# Side-chain replacements in an antibody Fv against a Flavobacterium cystatin domain

## The target and its site

The target was a cystatin domain-containing protein from Flavobacterium, of which the sequence used may represent a single domain. Its site consisted of largely hydrophobic strand residues and two loops, one rich in glycine and leucine, the other bearing a histidine and a serine.

Target sequence: MSDNAQLENETLLGGWTNYHAPTPADLAVFSEALNGLLGVRYRPTLVATQIVSGTNYRFQCIASVVHSGLTYDVIASIYRPLRGKSVLVEITPI

Starting Fv: VH: QVQLVQSGAEVKKPGASVKVSCKASGYTFTNYFIEWVRQAPRQGLEWMGEILPLVNIKRLNQKFKDRVTMTRDTSTSTVYMELSSLRSEDTAVYYCARLHYELGLDYWGQGTLVTVSS VL: DIVMTQTPLSLSVTPGQPASISCRSSQSLLRSDGKTFLYWYLHKPGQPPQLLIYEVSNRASGVPDRFSGSGSGTDFTLKISRVEAEDVGVYYCMQISYLSTTFGGGTKVEIK

Structure prediction before any mutation:
Amino acid sequence: MSDNAQLENETLLGGWTNYHAPTPADLAVFSEALNGLLGVRYRPTLVATQIVSGTNYRFQCIASVVHSGLTYDVIASIYRPLRGKSVLVEITPI
Amino acid sequence: QVQLVQSGAEVKKPGASVKVSCKASGYTFTNYFIEWVRQAPRQGLEWMGEILPLVNIKRLNQKFKDRVTMTRDTSTSTVYMELSSLRSEDTAVYYCARLHYELGLDYWGQGTLVTVSS
Amino acid sequence: DIVMTQTPLSLSVTPGQPASISCRSSQSLLRSDGKTFLYWYLHKPGQPPQLLIYEVSNRASGVPDRFSGSGSGTDFTLKISRVEAEDVGVYYCMQISYLSTTFGGGTKVEIK
């Protein structure tokens, strides 16, 4: 059994998915979690998810600083609970 | 309450370096640029540059680019500005300030006097 | 860099009288998103600079309504409708742009 098949099985059992284009539902989670962060604009480009008691999200984003227009790449980590609002866990540089 | 507390006054000889610290509290340190602004005696405010602690991205005034180093320590919520090859005209009060996207430089440190004399 | 030119360099004002300070930029500060990041600060001796006006015309929290900002493009004005003793200090305009952050040269306000 190859290591790839084992990784695919772990994805089905609550592992992380591969990165893919965000769906409208994914973007709704993103918008809810990043609401109120106004000094840097974050444009999500790809997302990976992990099923837990709720859902963990990793969004690859292009960040753009409002005042200077500087750009950089980050991962926005978000947790969506079974009940309640999605929350931003952290933003980390790539 | 947002607060920026700077290191104390320094006296330096020409050719030396100085490193001024700015410790932040009362907000999410990594998410705001810290700006450095100085004022020489009887002169106006002069922007030196800025650092975003989250990703260590900097923008420097070209006047200082070869002499200024900005660093941060996220574990202590502290930024540093180091000015090398000091000259007498670098005598100034050095301020750090937080950049708020709407309000601009809304909170300022108390200032650090750096005196360069032989 | 965008050069910010303030006039006058100094004002000597009778208490209770108005004051007006001009700030002109070497190029338009109007951004493609419609915002103008133009700010006014008061620097009193022994204190760090204090924000008065943000984004051209908005008073910062705690700033008296005798302070007002106006302007667009390259020309901006800070007005003090009735100067009080506590208003003494050096006033600076500041711009933030994609190119740089720069301050005006300052305008010293004194009481006669």

All structures and binding effects described here were computed, not measured. Binder residues carry the prefix H: (heavy chain) or L: (light chain), target residues carry none, and numbering runs sequentially along each chain instead of following an antibody scheme. Each step applied several replacements to the parent, the best design up to that point.

## The histidine loop and neighbouring strands

In step 1, introducing H:L99Y and L:K35Y gave a large improvement in predicted binding, and the variant became the parent. H:Tyr99, in CDR-H3, lay against His67 as the leucine had, but offered an aromatic ring. In CDR-L1, L:Tyr35 reached Val66, whereas the lysine had lacked a steady partner. Either replacement may have helped by covering more of this loop.

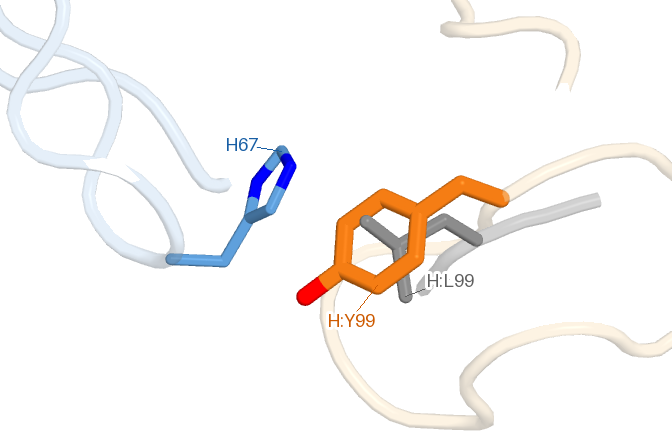
H:L99Y beside His67, with the old side chain in gray, the new one in orange and the target residue in blue. Each close-up shows one of several predicted models, with close polar atoms joined by dashes; a bond that most other predictions lack is treated as absent in the text.

The predicted outcome of H:V55I, L:D33Y and L:Y98G in step 2 was essentially no change, so the parent stood. The pose shifted, and H:Ile55 in CDR-H2 met Ile91 in place of Tyr72 and Pro93. L:Tyr33 gave up the aspartate's salt bridge to Arg41, and L:Gly98 in CDR-L3 lost most of the tyrosine's contact with His67, Ser68 and Gly69. New packing elsewhere, including H:Leu54 against Leu37 and Ile91, may have compensated.

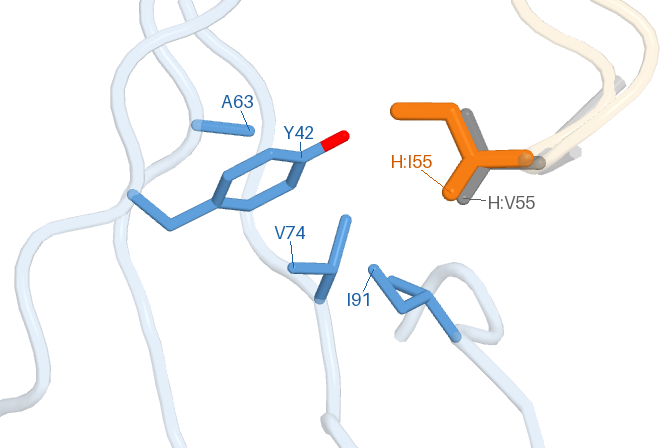
H:V55I near Tyr42, Ala63, Val74 and Ile91, with the old binder laid onto the new pose.

The step 3 variant, H:P53L with H:V55I and H:Y99L, showed a large loss of predicted affinity and was discarded. It could not be placed reliably, so contacts offered no explanation. H:Pro53 had made no steady target contact, although its ring may have helped to shape CDR-H2.

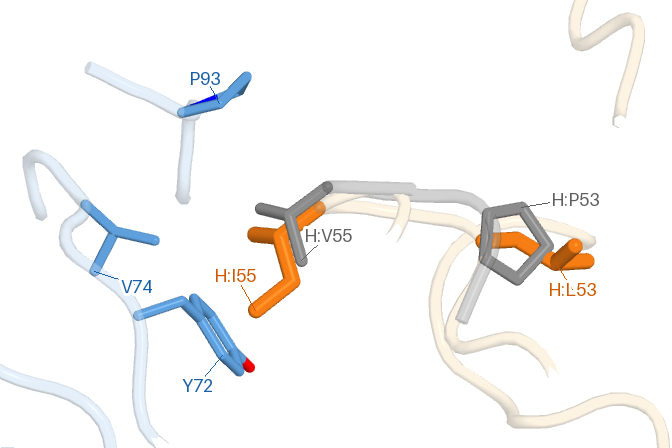
H:V55I and H:P53L near Tyr72, Val74 and Pro93, with the variant laid onto the parent's pose.

Versus the parent, the H:Y99L, L:R31N and L:Y98G variant of step 4 was predicted to bind far more weakly. L:Arg31 had hydrogen-bonded to the backbone of Val66 and His67, while the shorter asparagine only grazed Val66. H:Leu99 still met His67, but L:Gly98 again shed the tyrosine's packing. Together these changes probably loosened the hold on the loop, and none was retained.

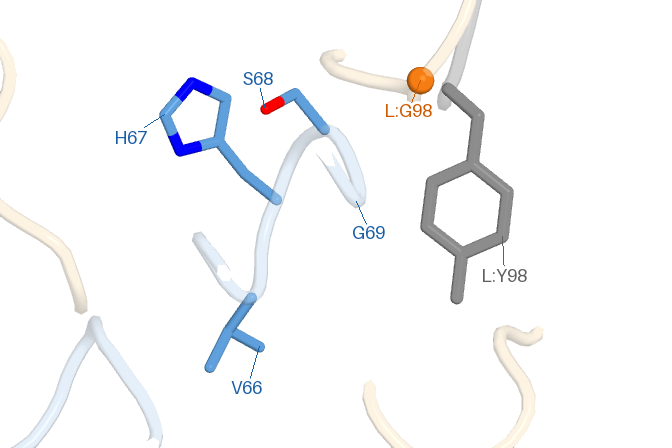
L:Y98G beside Val66, His67, Ser68 and Gly69.

## CDR-H2 and the strand surface

Introducing H:I34M, H:L52W and L:Y98G in step 5 improved predicted binding, and all three were carried forward. H:Leu52 had rested on Tyr72; in a shifted pose, the tryptophan spanned Val40, Tyr42 and Val65, a hydrophobic patch suited to its broad ring. L:Gly98 exchanged side-chain packing for a backbone-to-backbone hydrogen bond with Ser68, while H:Met34, like the isoleucine, had no steady target contact. The tryptophan was a plausible contributor, though its effect was not isolated.

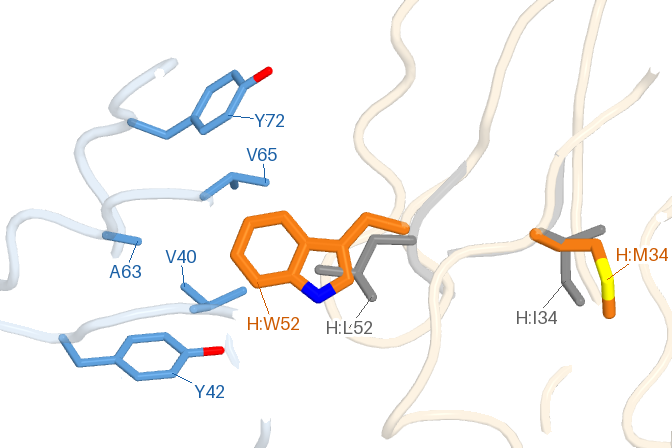
H:L52W and H:I34M with Val40, Tyr42, Val65 and Tyr72, the old binder laid onto the new pose.

In step 6, the computed effect of H:E50A, H:W52Y and L:G98D on target engagement was a large loss, leaving the parent in place. No dependable pose emerged. Alanine could not have maintained the hydrogen bond from H:Glu50 to His67, but the smaller ring and the new charge near Ser68 may also have mattered.

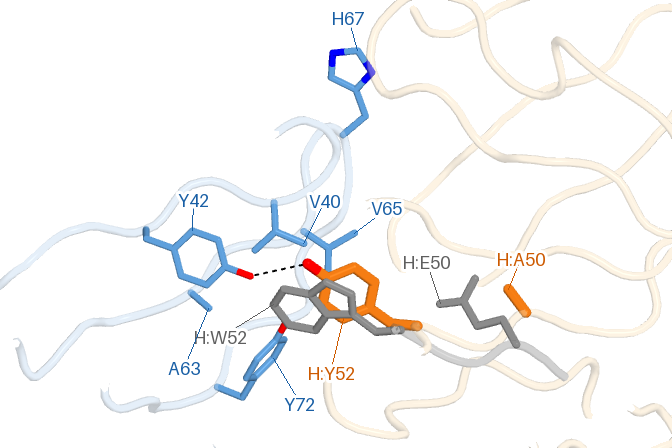
H:W52Y and H:E50A with Val40, Tyr42, Val65 and His67.

The step 7 variant, H:W52Y with H:Y99L and L:F37V, roughly matched the parent in predicted affinity and did not displace it. H:Tyr52 kept Val40, lost Tyr42 and Val65, and hydrogen-bonded to the Leu38 backbone. H:Leu99 stayed against His67, which L:Val37 only brushed where the phenylalanine had packed. Tolerance of H:Tyr52 here suggested that the other two replacements had weighed more in step 6.

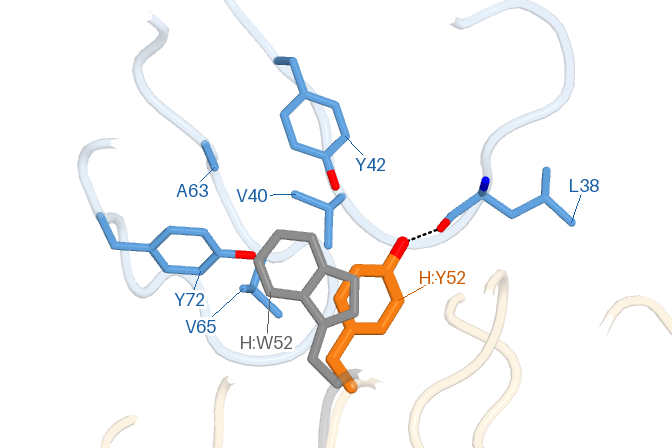
H:W52Y among Leu38, Val40, Tyr42 and Val65.

Against the parent, the H:W52I, H:P53L and H:Y99L variant of step 8 was modelled as a much weaker binder and was set aside. H:Ile52 touched Tyr72 instead of the tryptophan's patch, and the L:Gly98 bond to Ser68 disappeared. H:Leu99 retained His67, and H:Leu53 found no steady partner. Reduced strand coverage and an altered CDR-H2 shape were both possible causes.

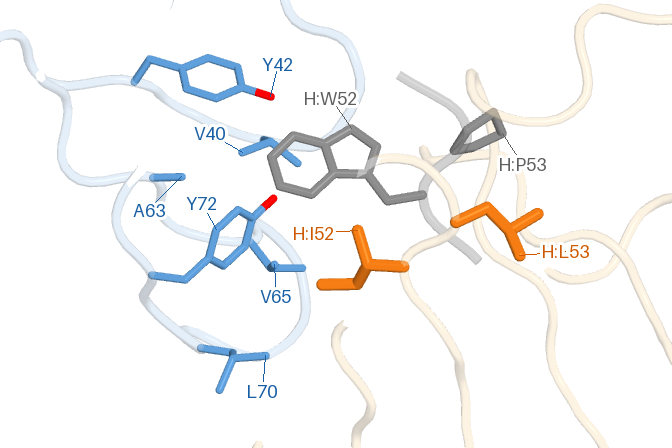
H:W52I and H:P53L with Val40, Tyr42, Val65 and Tyr72.

## Partners of His67 and the Ile91 strand

In step 9, introducing H:E50N, H:I57F and L:F37Q brought a steep decline in predicted binding. In the parent, which was retained, H:Glu50 and L:Phe37 contacted His67, and H:Ile57 lay on Tyr72. Neutral amides may have served the histidine poorly, but the variant's placement was too uncertain to tell.

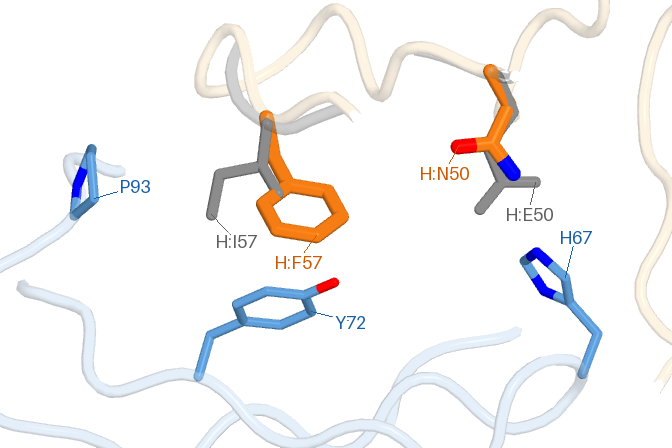
H:I57F and H:E50N near His67, Tyr72 and Pro93, with the variant laid onto the parent's pose.

The expected outcome of H:E50D, H:V55D and L:R31N in step 10 was a large loss of binding, and they were dropped. There was no reliable structure to inspect. Chemically, they shortened two hydrogen-bonding partners of the histidine loop and put a charge where H:Val55 had met Ile91, Thr92 and Pro93, a mostly nonpolar surface.

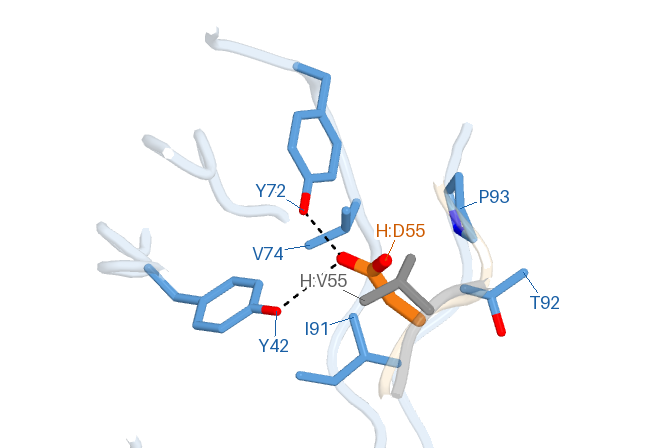
H:V55D near Tyr72, Ile91, Thr92 and Pro93.

The step 11 variant, H:F33T with H:V55W and H:Y99T, fell far below the parent in predicted affinity, and its pose was unresolved. H:Phe33 in CDR-H1 had bridged Val40, Val65 and His67, a span probably beyond threonine. Crowding by H:Trp55 near Ile91, or the smaller H:Thr99 at His67, could have added to the cost.

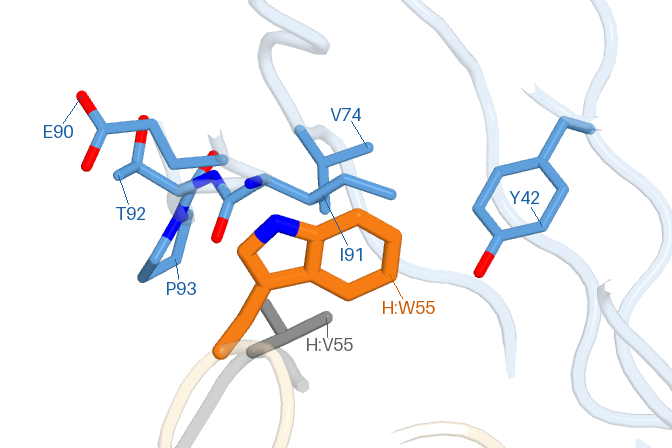
H:V55W near Glu90, Ile91, Thr92 and Pro93, with the variant laid onto the parent's pose.

## The two target loops and the strands beside them

Compared with the parent, the L:R31A and L:G98D variant of step 12 was predicted to be far weaker and was not kept. L:Ala31 lost the hydrogen bonds to Val66 and His67, and L:Asp98 leaned on Ser68 without the glycine's backbone bond. A new salt bridge between L:Asp33 and Arg41 apparently did not make up the difference.

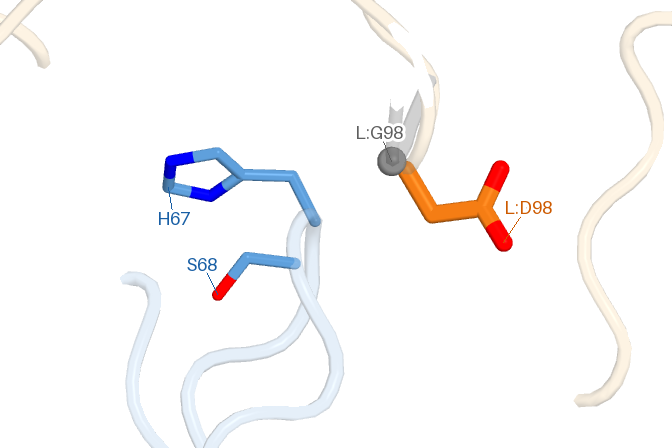
L:G98D beside His67 and Ser68, with the old binder laid onto the new pose.

Introducing H:F33A, H:L54R and L:G98E in step 13 sharply reduced predicted binding, so the parent remained. Without a trustworthy pose, the cause stayed open. The replacements removed the bridging ring, placed a charge where H:Leu54 had met the hydrophobic Ile91, and again put an acid at the position bonded to Ser68.

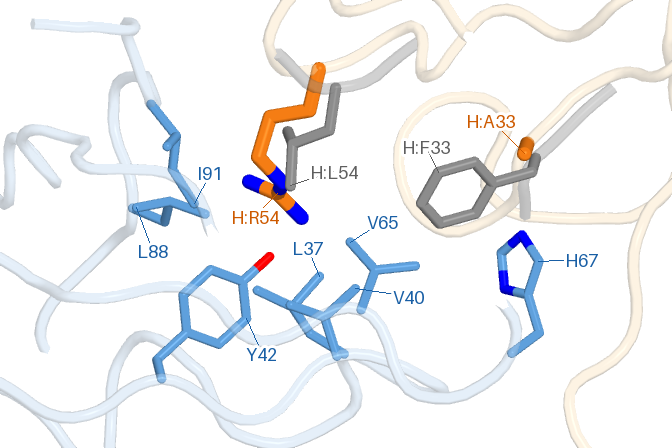
H:L54R and H:F33A near Leu37, Val40, Val65, His67 and Ile91, with the variant laid onto the parent's pose.

In step 14, the computed result of H:N31G and H:E50D was a large loss of engagement, and neither was retained. H:Asn31 had only skimmed Leu37 and Leu38; in a shifted pose, the glycine formed a backbone hydrogen bond with Gly39. H:Asp50, however, lost the glutamate's bond to His67. Since aspartate kept the charge but was one methylene shorter, reach appeared to matter.

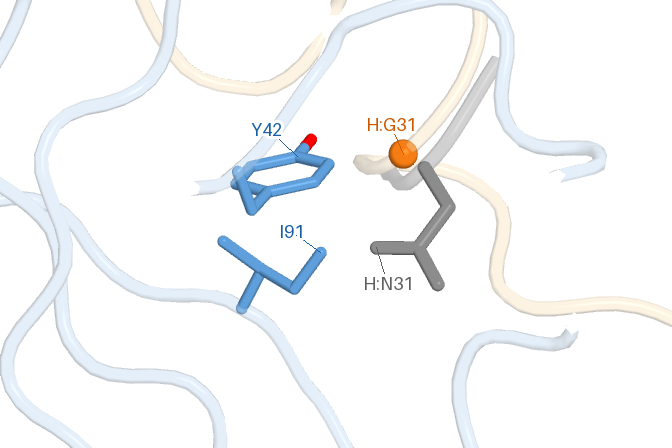
H:N31G with Tyr42 and Ile91, the old binder laid onto the new pose.

The step 15 variant, H:E35D with L:R31G, showed a loss of predicted affinity and was passed over. H:Asp35 lost a marginal contact with His67, while L:Gly31 lost the arginine's bonds to the Val66 and His67 backbone. The latter seemed the likelier cause, in keeping with steps 4, 10 and 12.

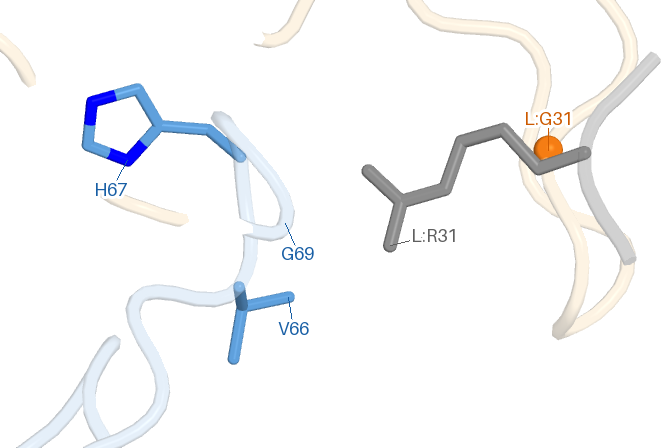
L:R31G beside Val66, His67 and Gly69.

Versus the parent, the H:F33V and H:Y99T variant of step 16 was expected to bind much more weakly and was discarded. Two rings that had lain against His67 were gone, and no pose could be assigned with confidence. The result suggested that step 11 would have fared poorly even without H:V55W.

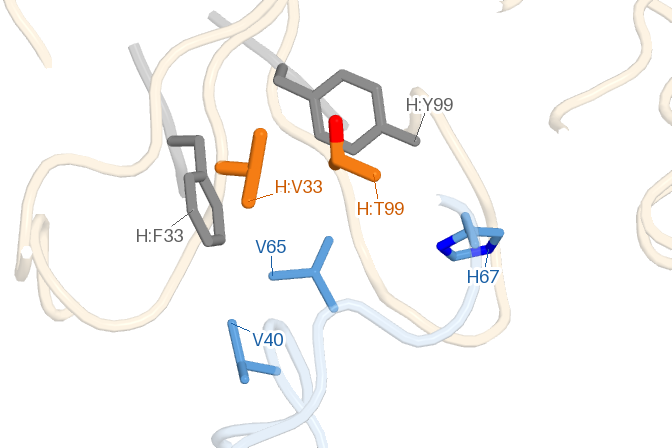
H:F33V and H:Y99T with Val40, Val65 and His67.

Introducing H:Y99S, L:F37V and L:G98T in step 17 improved predicted binding, and this variant became the parent. H:Ser99 and L:Val37 scarcely reached His67, where both rings had packed. L:Thr98 preserved the Ser68 backbone bond and added packing against Gly69 and Leu70, while H:Asn31 gained contact with Leu37 and a hydrogen bond to the Leu38 backbone. These gains may have outweighed the lost packing. Tolerance of H:Ser99 also pointed to removal of H:Phe33 as the likelier problem in step 16.

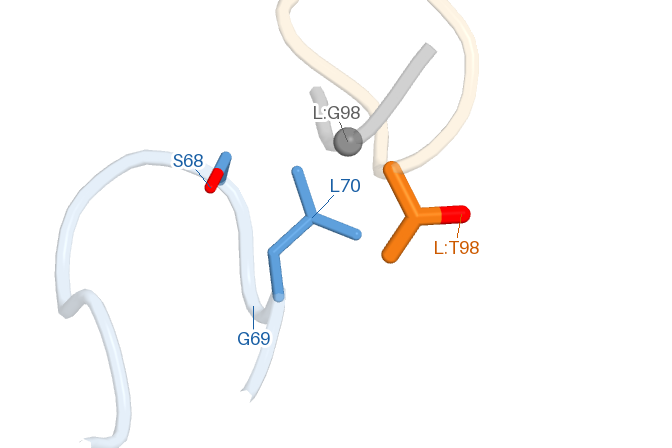
L:G98T beside Ser68, Gly69 and Leu70.

The predicted outcome of H:W52L, H:V55I and L:T98G in step 18 was a large loss of binding. H:Trp52 had covered Val40, Tyr42, Ala63 and Tyr72, whereas leucine merely grazed Val40. H:Ile55 kept Ile91 but not Thr92, and L:Gly98 kept the Ser68 bond but not the threonine's packing. Thinner coverage of both strands and loop was the probable explanation.

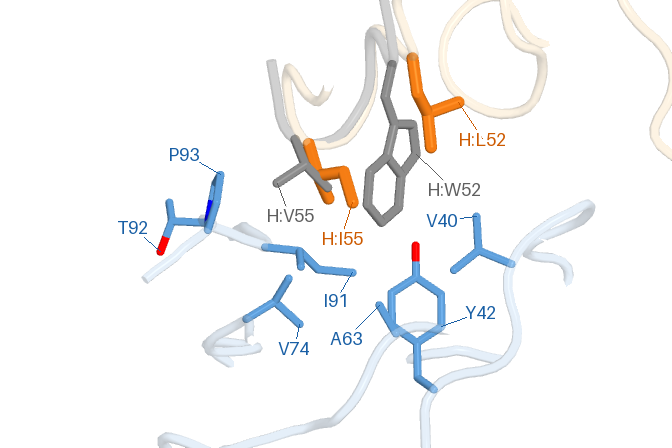
H:V55I and H:W52L with Val40, Tyr42, Ala63, Ile91 and Thr92.

## The interface as a whole

The step 17 variant was the best overall, with predicted binding far better than that of the start. It differed from the starting Fv by H:I34M, H:L52W, H:L99S, L:K35Y, L:F37V and L:Y98T.

Final Fv: VH: QVQLVQSGAEVKKPGASVKVSCKASGYTFTNYFMEWVRQAPRQGLEWMGEIWPLVNIKRLNQKFKDRVTMTRDTSTSTVYMELSSLRSEDTAVYYCARSHYELGLDYWGQGTLVTVSS VL: DIVMTQTPLSLSVTPGQPASISCRSSQSLLRSDGYTVLYWYLHKPGQPPQLLIYEVSNRASGVPDRFSGSGSGTDFTLKISRVEAEDVGVYYCMQISTLSTTFGGGTKVEIK

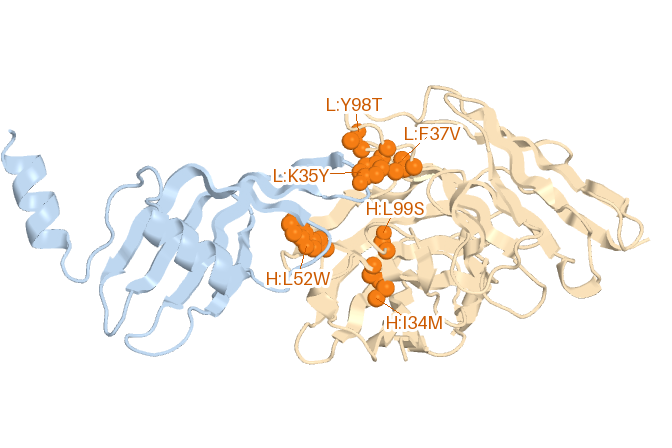
The final complex, with the target in pale blue, the binder in pale orange and the side chains that differ from the start as orange spheres.

Because replacements were always combined, preferences at single positions remained inferences. At the histidine loop, the predictions favored long polar side chains: H:Glu50 bonded to His67, and L:Arg31 to the backbone of Val66 and His67. They also favored a small, uncharged residue at L:98, with threonine supplying both the Ser68 backbone bond and packing. On the strands, they favored phenylalanine at H:33 and a large aromatic at H:52, either tryptophan or, in one combination, tyrosine. Aliphatic residues at H:54, H:55 and H:57 covered the surface around Tyr72 and Ile91, and H:Asn31 and H:Tyr101 met the glycine-rich loop. Neither H:99 nor L:37 needed a ring.

The predictions disfavored every variant that replaced H:Phe33, H:Glu50, H:Pro53 or L:Arg31. They likewise argued against exchanging H:Trp52 for an aliphatic residue, placing an acid at L:98, or bringing charge to the nonpolar contacts at H:54 and H:55.